# A nanobody against ScmD, one substitution at a time

Our target is ScmD, a SynChlorMet cassette protein, possibly represented here by just one domain. The site lies mainly on its strands and their neighboring loops, and the binder is a nanobody of 117 residues.

Target sequence: MIKSEDKPVRNEMLVLREEFDDWAILFDPDTGEGFGLNPVSVFVWKHLDGQNTMTEITKKVLAHFDETPENAHDEINEFVENLLKKGYAGYET

Starting nanobody: QVQLQESGGGLVQPGGSLRLSCAASGSLSGFELNGWYRQAPGKQRELVAAILSGGGTHYADSVKGRFTISRDNAKNTVYLQMNSLKPEDTAVYYCTAVDKATLRLYWGQGTQVTVSS

The two are predicted to dock like this:
Amino acid sequence: MIKSEDKPVRNEMLVLREEFDDWAILFDPDTGEGFGLNPVSVFVWKHLDGQNTMTEITKKVLAHFDETPENAHDEINEFVENLLKKGYAGYET
Amino acid sequence: QVQLQESGGGLVQPGGSLRLSCAASGSLSGFELNGWYRQAPGKQRELVAAILSGGGTHYADSVKGRFTISRDNAKNTVYLQMNSLKPEDTAVYYCTAVDKATLRLYWGQGTQVTVSS
């Protein structure tokens, strides 16, 4: 389970293609699998740099976007946990 | 799991029109985004049009005013109406879908559109 003090790092082998209005696709060149990222997910992905805690990322999302759902914290954690499970993110240590 | 099948491509003269269809194997309500990409010879695949689950649309600048994306939820089909076609629209056109639950991006097999005199 991801914790508030964790500092995830995006997998640099994945390719992010920004398309429109901060939407993007993210794909694994080795498997050919792809994902669609909405504007919040793109913002989170860009902050998976090993220097931001999950708490800091959540605060930055809330500060950056005017309209976020009440469960934004849980949705952000779920997104990052899915990335970790897929190997799209990890930890530096 | 999700299968997308394009149809409606072909050869057309400049100024002509084509309507592409993308039949999905499941309900369109399960997608957060449906879209069309194209890839011309020697070029990277580029987004042409997208329609979001809420109904908002987006178009590449090169096709604005000429192309219209739409969908028919009863038929589980996404359309791309292409008017005023130009030779530079020649490409393989791929439909796409982003699943709401998994966020996975699915691609069709592509349909060729050729605009030539």
């Amino acid at each position: 389970m991801i914790k508030s003090e964790d500092k995830p790092v995006r997998n640099e082998m994945l390719v992010l293609r920004e398309e429109f209005d901060d939407w993007a696709i993210l794909f694994d060149p080795d498997t050919g699998e792809g994902f669609g990222l909405n504007p919040v997910s793109v913002f989170v992905w860009k902050h998976l740099d090993g220097q931001n805690t999950m708490t800091e990322i959540t605060k930055k999302v809330l500060a950056h976007f005017d309209e976020t759902p009440e469960n934004a914290h849980d949705e952000i954690n779920e997104f990052v946990e899915n990335l970790l499970k897929k190997g799209y993110a990890g930890y530096e240590t | 799991q999700v299968q997308l099948q394009e149809s409606g491509g072909g050869l057309v003269q400049p100024g002509g029109s084509l309507r592409l269809s993308c039949a999905a194997s499941g309900s369109l309500s399960g997608f957060e985004l449906n879209g069309w990409y194209r890839q011309a010879p020697g070029k990277q695949r580029e987004l042409v049009a997208a329609i979001l689950s809420g109904g908002g649309t987006h178009y590449a600048d090169s096709v604005k005013g000429r192309f219209t994306i739409s969908r028919d939820n009863a038929k589980n089909t996404v359309y791309l109406q292409m008017n005023s076609l130009k030779p530079e629209d020649t490409a393989v056109y791929y439909c796409t879908a982003v699943d709401k639950a998994t966020l996975r991006l699915y691609w069709g097999q592509g349909t060729q559109v050729t605009v030539s005199s």

We number residues sequentially along each chain, without an antibody scheme. All structures and effects on binding come from computer modelling, and none has been measured. Each variant is made from the running best and compared with it.

## L105S

We begin in CDR3, where the binder's Leu105 rests on target Ile25, Gly34 and Phe35 and makes a backbone hydrogen bond with Gly34. With serine, the variant is a poorer predicted binder. It has no reliable pose, perhaps because this small, polar side chain cannot cover the hydrophobic patch.

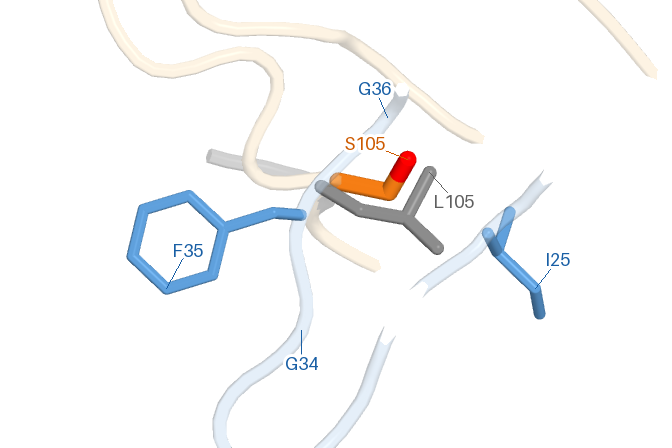
L105S overlaid on the earlier pose by target Ile25, Gly34, Phe35 and Gly36, with the old side chain gray, the new one orange and the target's residues blue. Throughout, dashed lines are the polar contacts of just the one model drawn; a bond that most other predictions lack is treated as absent in the text.

## L105F

Now the same leucine, lying over target Ile25 and Phe35, becomes phenylalanine. The prediction is about level. The ring keeps the packing and the backbone bond, suggesting that either large hydrophobe will serve. Leucine stays.

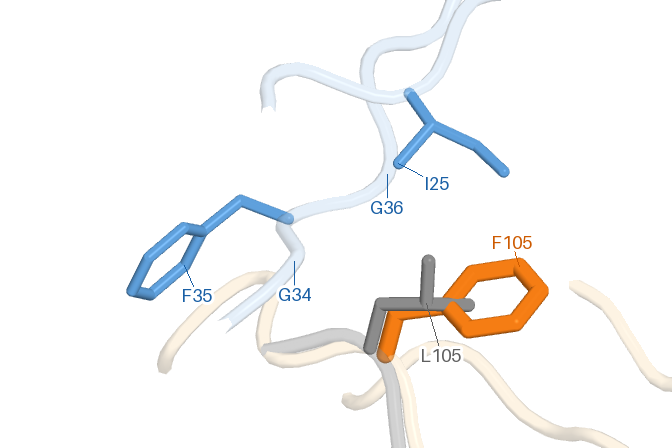
L105F with target Ile25, Gly34, Phe35 and Gly36.

## E32L

Over in CDR1, Glu32 leans against target Trp23. Leucine here comes out behind in the prediction. The model finds no dependable pose, so the contacts cannot tell us why.

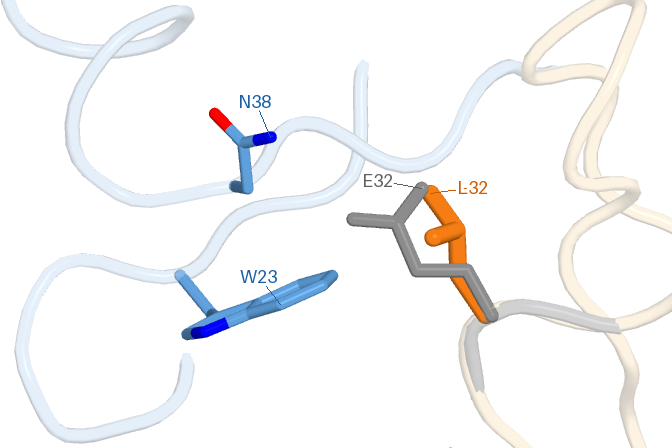
E32L overlaid on the earlier pose, beside target Trp23 and Asn38.

## L103N

Leu103 of CDR3 meets target Gly36 through a hydrogen bond between backbones. Asparagine makes a far better predicted binder, and this becomes the running best.

The backbone bond survives. Elsewhere, the binder's Arg104 no longer sits near the like charge of target Lys86, and its Leu47 leaves target Glu19. Relief of that repulsion may help, though the contacts do not fully explain so large a gain.

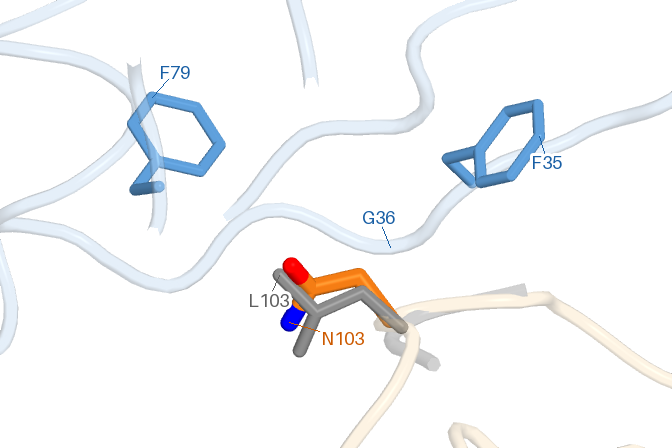
L103N with target Phe35, Gly36 and Phe79.

## L52N

In the running best, Leu52 of CDR2 lies against target Trp23. Putting asparagine here leaves the variant far behind in the prediction. No convincing pose emerges, so we can only suspect that this version of the interface relies on leucine's hydrophobic contact.

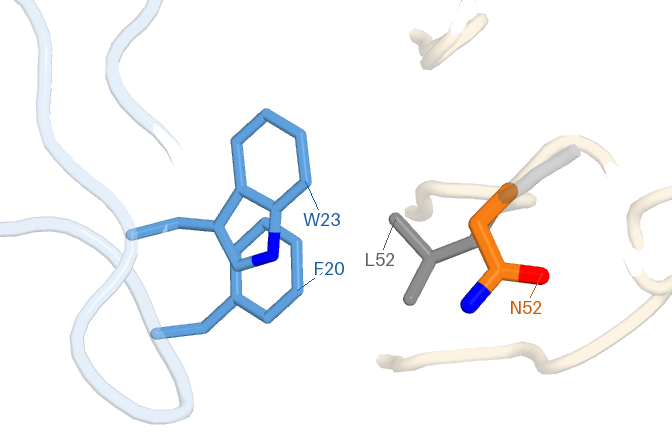
L52N overlaid on the earlier pose, near target Phe20 and Trp23.

## L33I

Back in CDR1, Leu33 touches both Phe20 and Trp23 of the target. Its isomer, isoleucine, gives a poorer predicted binder. Ile33 holds Trp23 but loses Phe20, and the binder's Glu32 slips off Trp23, although its Leu47 regains target Glu19. Branching close to the backbone may fit badly here.

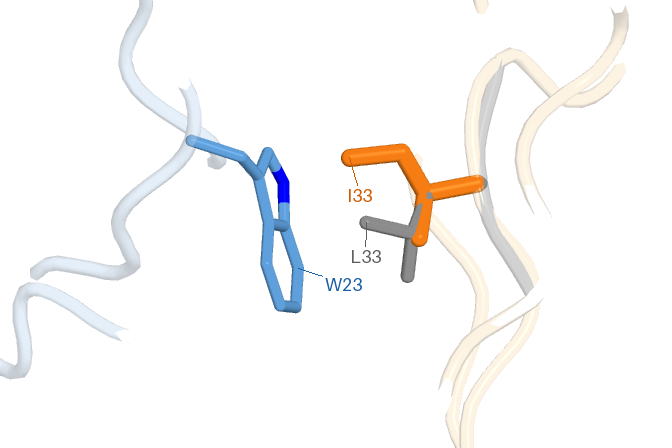
L33I beside target Trp23, with the old binder overlaid on the new pose.

## L33R

Next we exchange that same Leu33, against target Phe20 and Trp23, for arginine. The variant comes out far ahead in the prediction and takes over as the running best.

Arg33 keeps both aromatic contacts and adds a salt bridge to target Glu19. Its long stem can pack as leucine did while its charged tip reaches the acid. That apparently outweighs the losses in the framework, where Tyr37 stops packing on target Glu19 and Ile25, and Arg45 gives up its hydrogen bond to target Arg17.

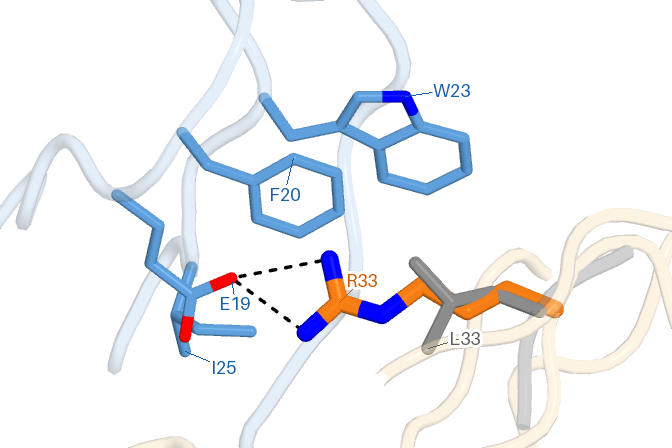
L33R among target Glu19, Phe20, Trp23 and Ile25.

## L52N with Arg33

We return to Leu52, still against target Trp23, and substitute asparagine again. This time we get a better predicted binder, and we carry it forward.

Asn52 stays on Trp23, while the binder's Arg33 switches its salt bridge from target Glu19 to Asp21. Binder Tyr37 settles back onto target Glu19 and Ile25, and binder His58 leaves target Phe20. The polar amide may accommodate this arrangement better than leucine does. Notice that only position 33 differs between our two tests of L52N: a neighbor can reverse a substitution's effect.

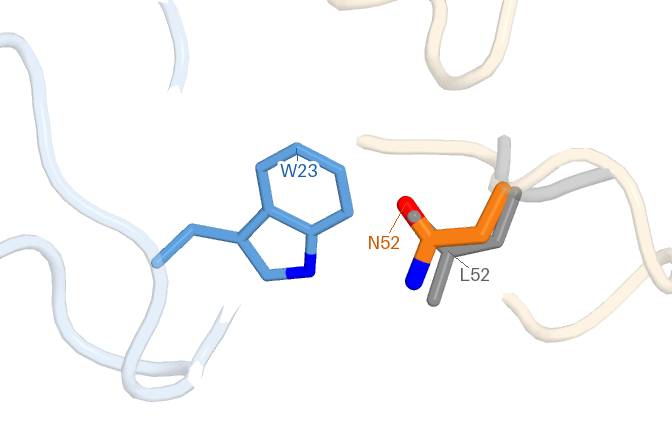
L52N beside target Trp23.

## L105K

Leu105 still covers target Ile25 and Phe35, with its backbone bonded to Gly34. Lysine in its place falls behind in the prediction. All those contacts persist, so the likely cost is placing a charge on a nonpolar surface.

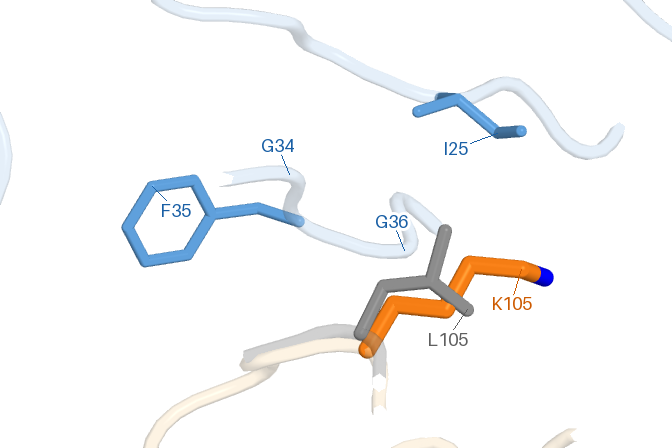
L105K with target Ile25, Gly34, Phe35 and Gly36.

## R33Y

The binder's Arg33 now pairs with target Asp21 and rests on Trp23. Tyrosine here makes a far poorer predicted binder.

The pose shifts, bringing the ring onto target Phe20, Trp23 and Ile25. Binder Ala50 and His58 gain contacts, but Tyr37 loses its packing and Glu32 its hydrogen bond to target Asn38. Extra aromatic contact seems a poor substitute for the salt bridge and the arrangement around it.

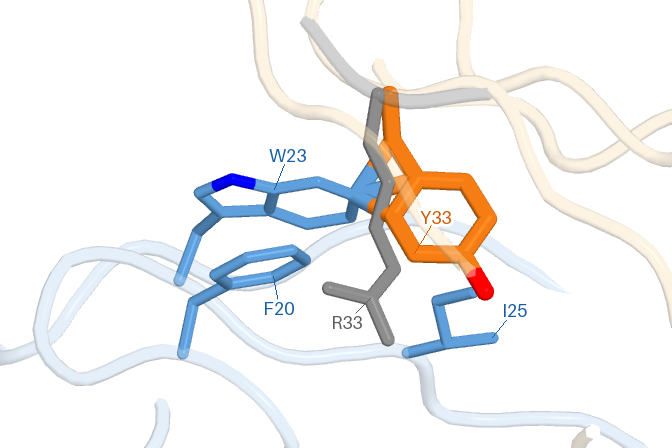
R33Y with target Phe20, Trp23 and Ile25, the old binder overlaid on the new pose.

## E32L with Arg33, Asn52 and Asn103

Let's revisit the binder's Glu32, which now both touches target Trp23 and hydrogen-bonds to Asn38. With leucine, the prediction hardly moves. Leu32 only grazes Trp23, while binder Asn103 gains a hydrogen bond to the backbone of target Gly36. The interface may now have enough support elsewhere to tolerate the swap, but we keep glutamate.

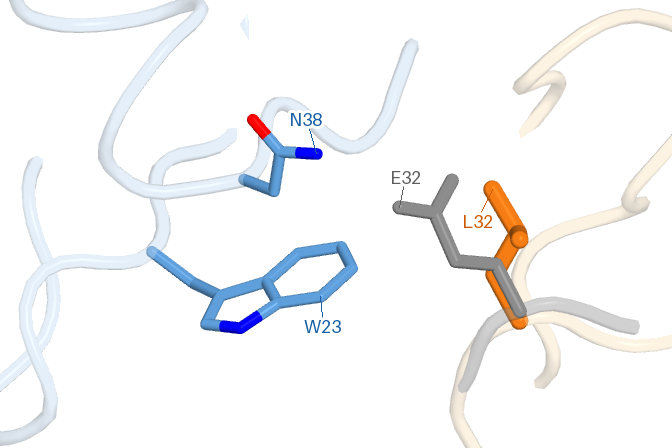
E32L beside target Trp23 and Asn38.

## L105D

Here Leu105, over target Ile25 and Phe35, becomes aspartate. The result is a poorer predicted binder. Asp105 retains those contacts and the backbone bond to Gly34, but binder Tyr37 comes off Ile25. Taken with serine and lysine, this suggests that the patch disfavors polar side chains whatever their charge.

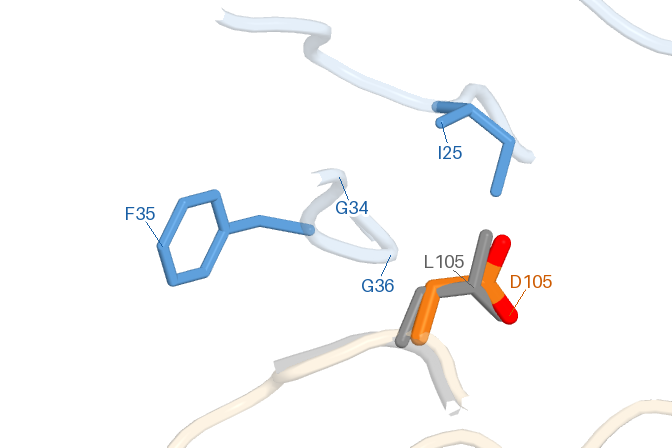
L105D with target Ile25, Gly34, Phe35 and Gly36.

## Y59M

Tyr59 in CDR2 only brushes target Phe20. Methionine comes out roughly even in the prediction. Its contact is just as faint, so the position probably contributes little, and tyrosine remains.

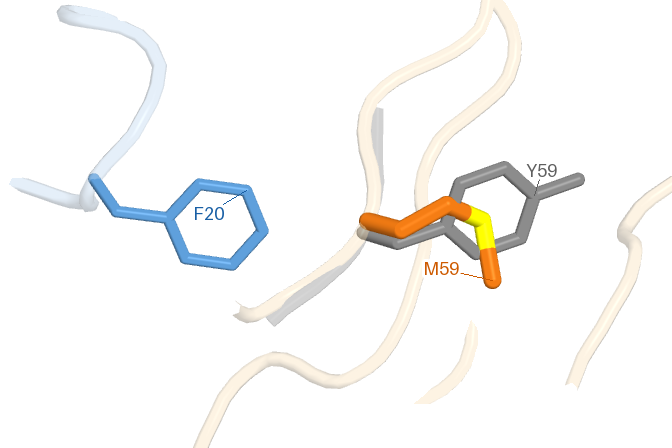
Y59M near target Phe20.

## N52M

Now Asn52, against target Trp23, becomes methionine. This variant comes out behind in the prediction.

Met52 reaches target Phe20 as well as Trp23, and binder Glu32 and Arg33 also gain packing. However, Arg33 swings from target Asp21 back to Glu19, and binder Tyr37 loses its packing on Glu19 and Ile25. We saw this pattern with Leu52, so a hydrophobe here seems to steer arginine into the less favorable arrangement.

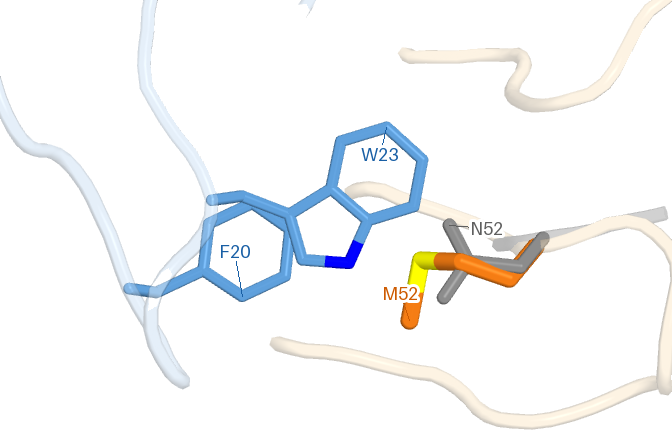
N52M with target Phe20 and Trp23.

## V98A

Val98 in CDR3 sits against target Gly36. Trimming it to alanine yields a poorer predicted binder. Ala98 loses Gly36 and scarcely reaches Trp23. Glycine offers no side chain, so the binder probably has to supply the bulk that fills this space.

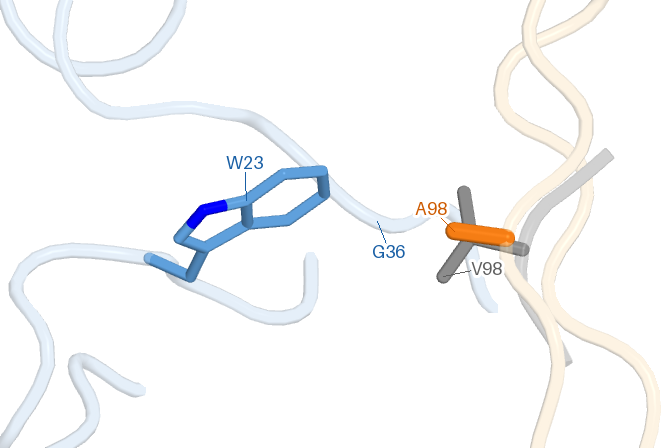
V98A with target Trp23 and Gly36.

## A50R

Ala50 of CDR2 makes only glancing contact with target Asp21. Arginine here comes out far behind in the prediction. It does form a salt bridge with Asp21, and binder Val98 gains target Trp23, but binder Asn52 loses that tryptophan. A second arginine may crowd an acid already paired with Arg33.

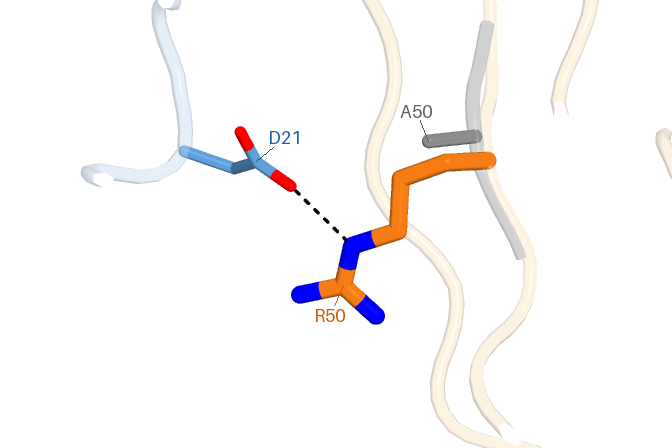
A50R beside target Asp21.

## R33I

We take Arg33, with its bridge to target Asp21 and its contact with Trp23, and substitute isoleucine. That produces a far poorer predicted binder. The model cannot place it with confidence, plausibly because isoleucine has neither the charge nor the reach for the acid.

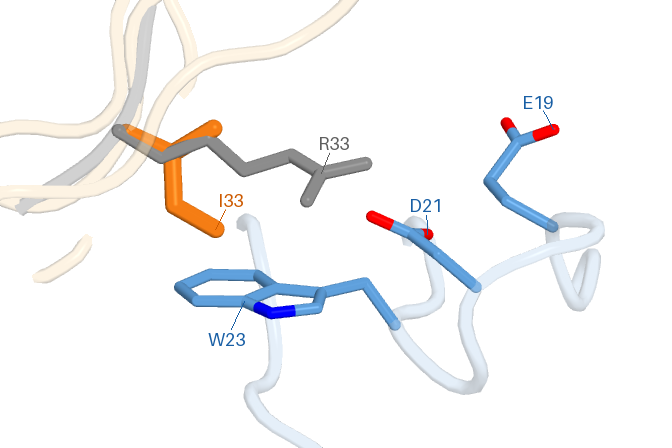
R33I overlaid on the earlier pose, near target Glu19, Asp21 and Trp23.

## R33K

Lysine keeps the positive charge with which Arg33 meets target Asp21, alongside Trp23. In the prediction, this variant lands far behind. It too lacks a trustworthy pose. Charge alone appears insufficient, and arginine's flat guanidinium group, which can donate several hydrogen bonds and lie against rings, may be what matters.

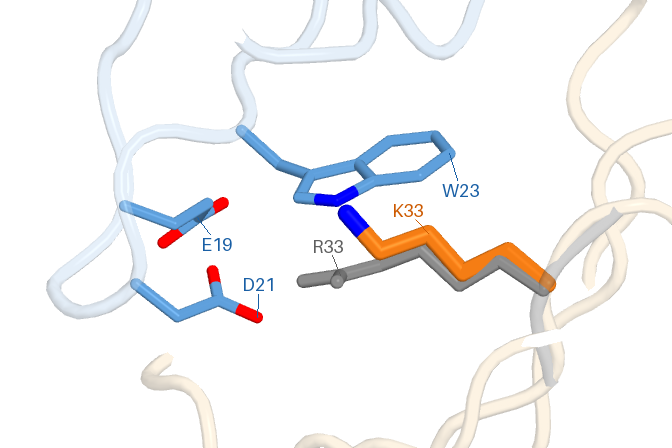
R33K overlaid on the earlier pose, near target Glu19, Asp21 and Trp23.

## L33R+L52N+L103N

The best design overall carries L33R+L52N+L103N. It is a far better predicted binder than the start, with a confidently modelled interface.

Final nanobody: QVQLQESGGGLVQPGGSLRLSCAASGSLSGFERNGWYRQAPGKQRELVAAINSGGGTHYADSVKGRFTISRDNAKNTVYLQMNSLKPEDTAVYYCTAVDKATNRLYWGQGTQVTVSS

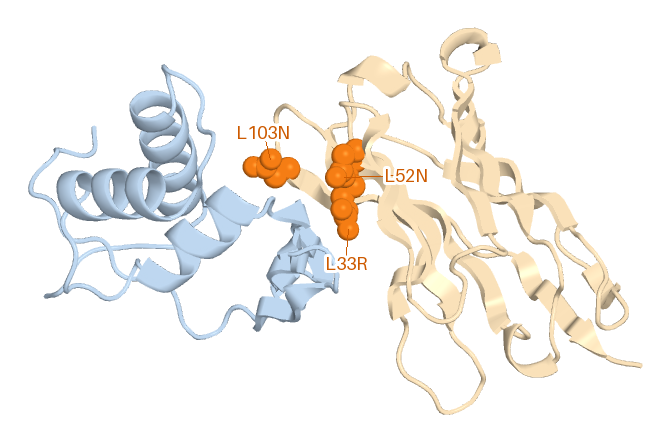
The final complex, with the target pale blue, the binder pale orange and the side chains of L33R+L52N+L103N as orange spheres.

So what does ScmD want from a binder? Around the target's Asp21 and Trp23, the predictions favor arginine at binder position 33, pairing with the acid and packing on the ring. They favor asparagine at 52, but only once that arginine is present.

Along the target strand from Glu33 to Gly36, they favor CDR3 backbone hydrogen bonds from positions 103 and 105. Asparagine is preferred over leucine at 103, valine over alanine at 98, and leucine or phenylalanine at 105, covering target Ile25 and Phe35. Binder Arg104 forms a salt bridge with target Glu33, and framework residues Tyr37, Arg45, Leu47 and Trp107 add contacts, though none of these was varied.

The predictions argue against polar or charged side chains at 105, methionine at 52, arginine at 50, and replacing Arg33, even with lysine. In the final design, positions 32 and 59 tolerate the substitutions tried, without a predicted gain.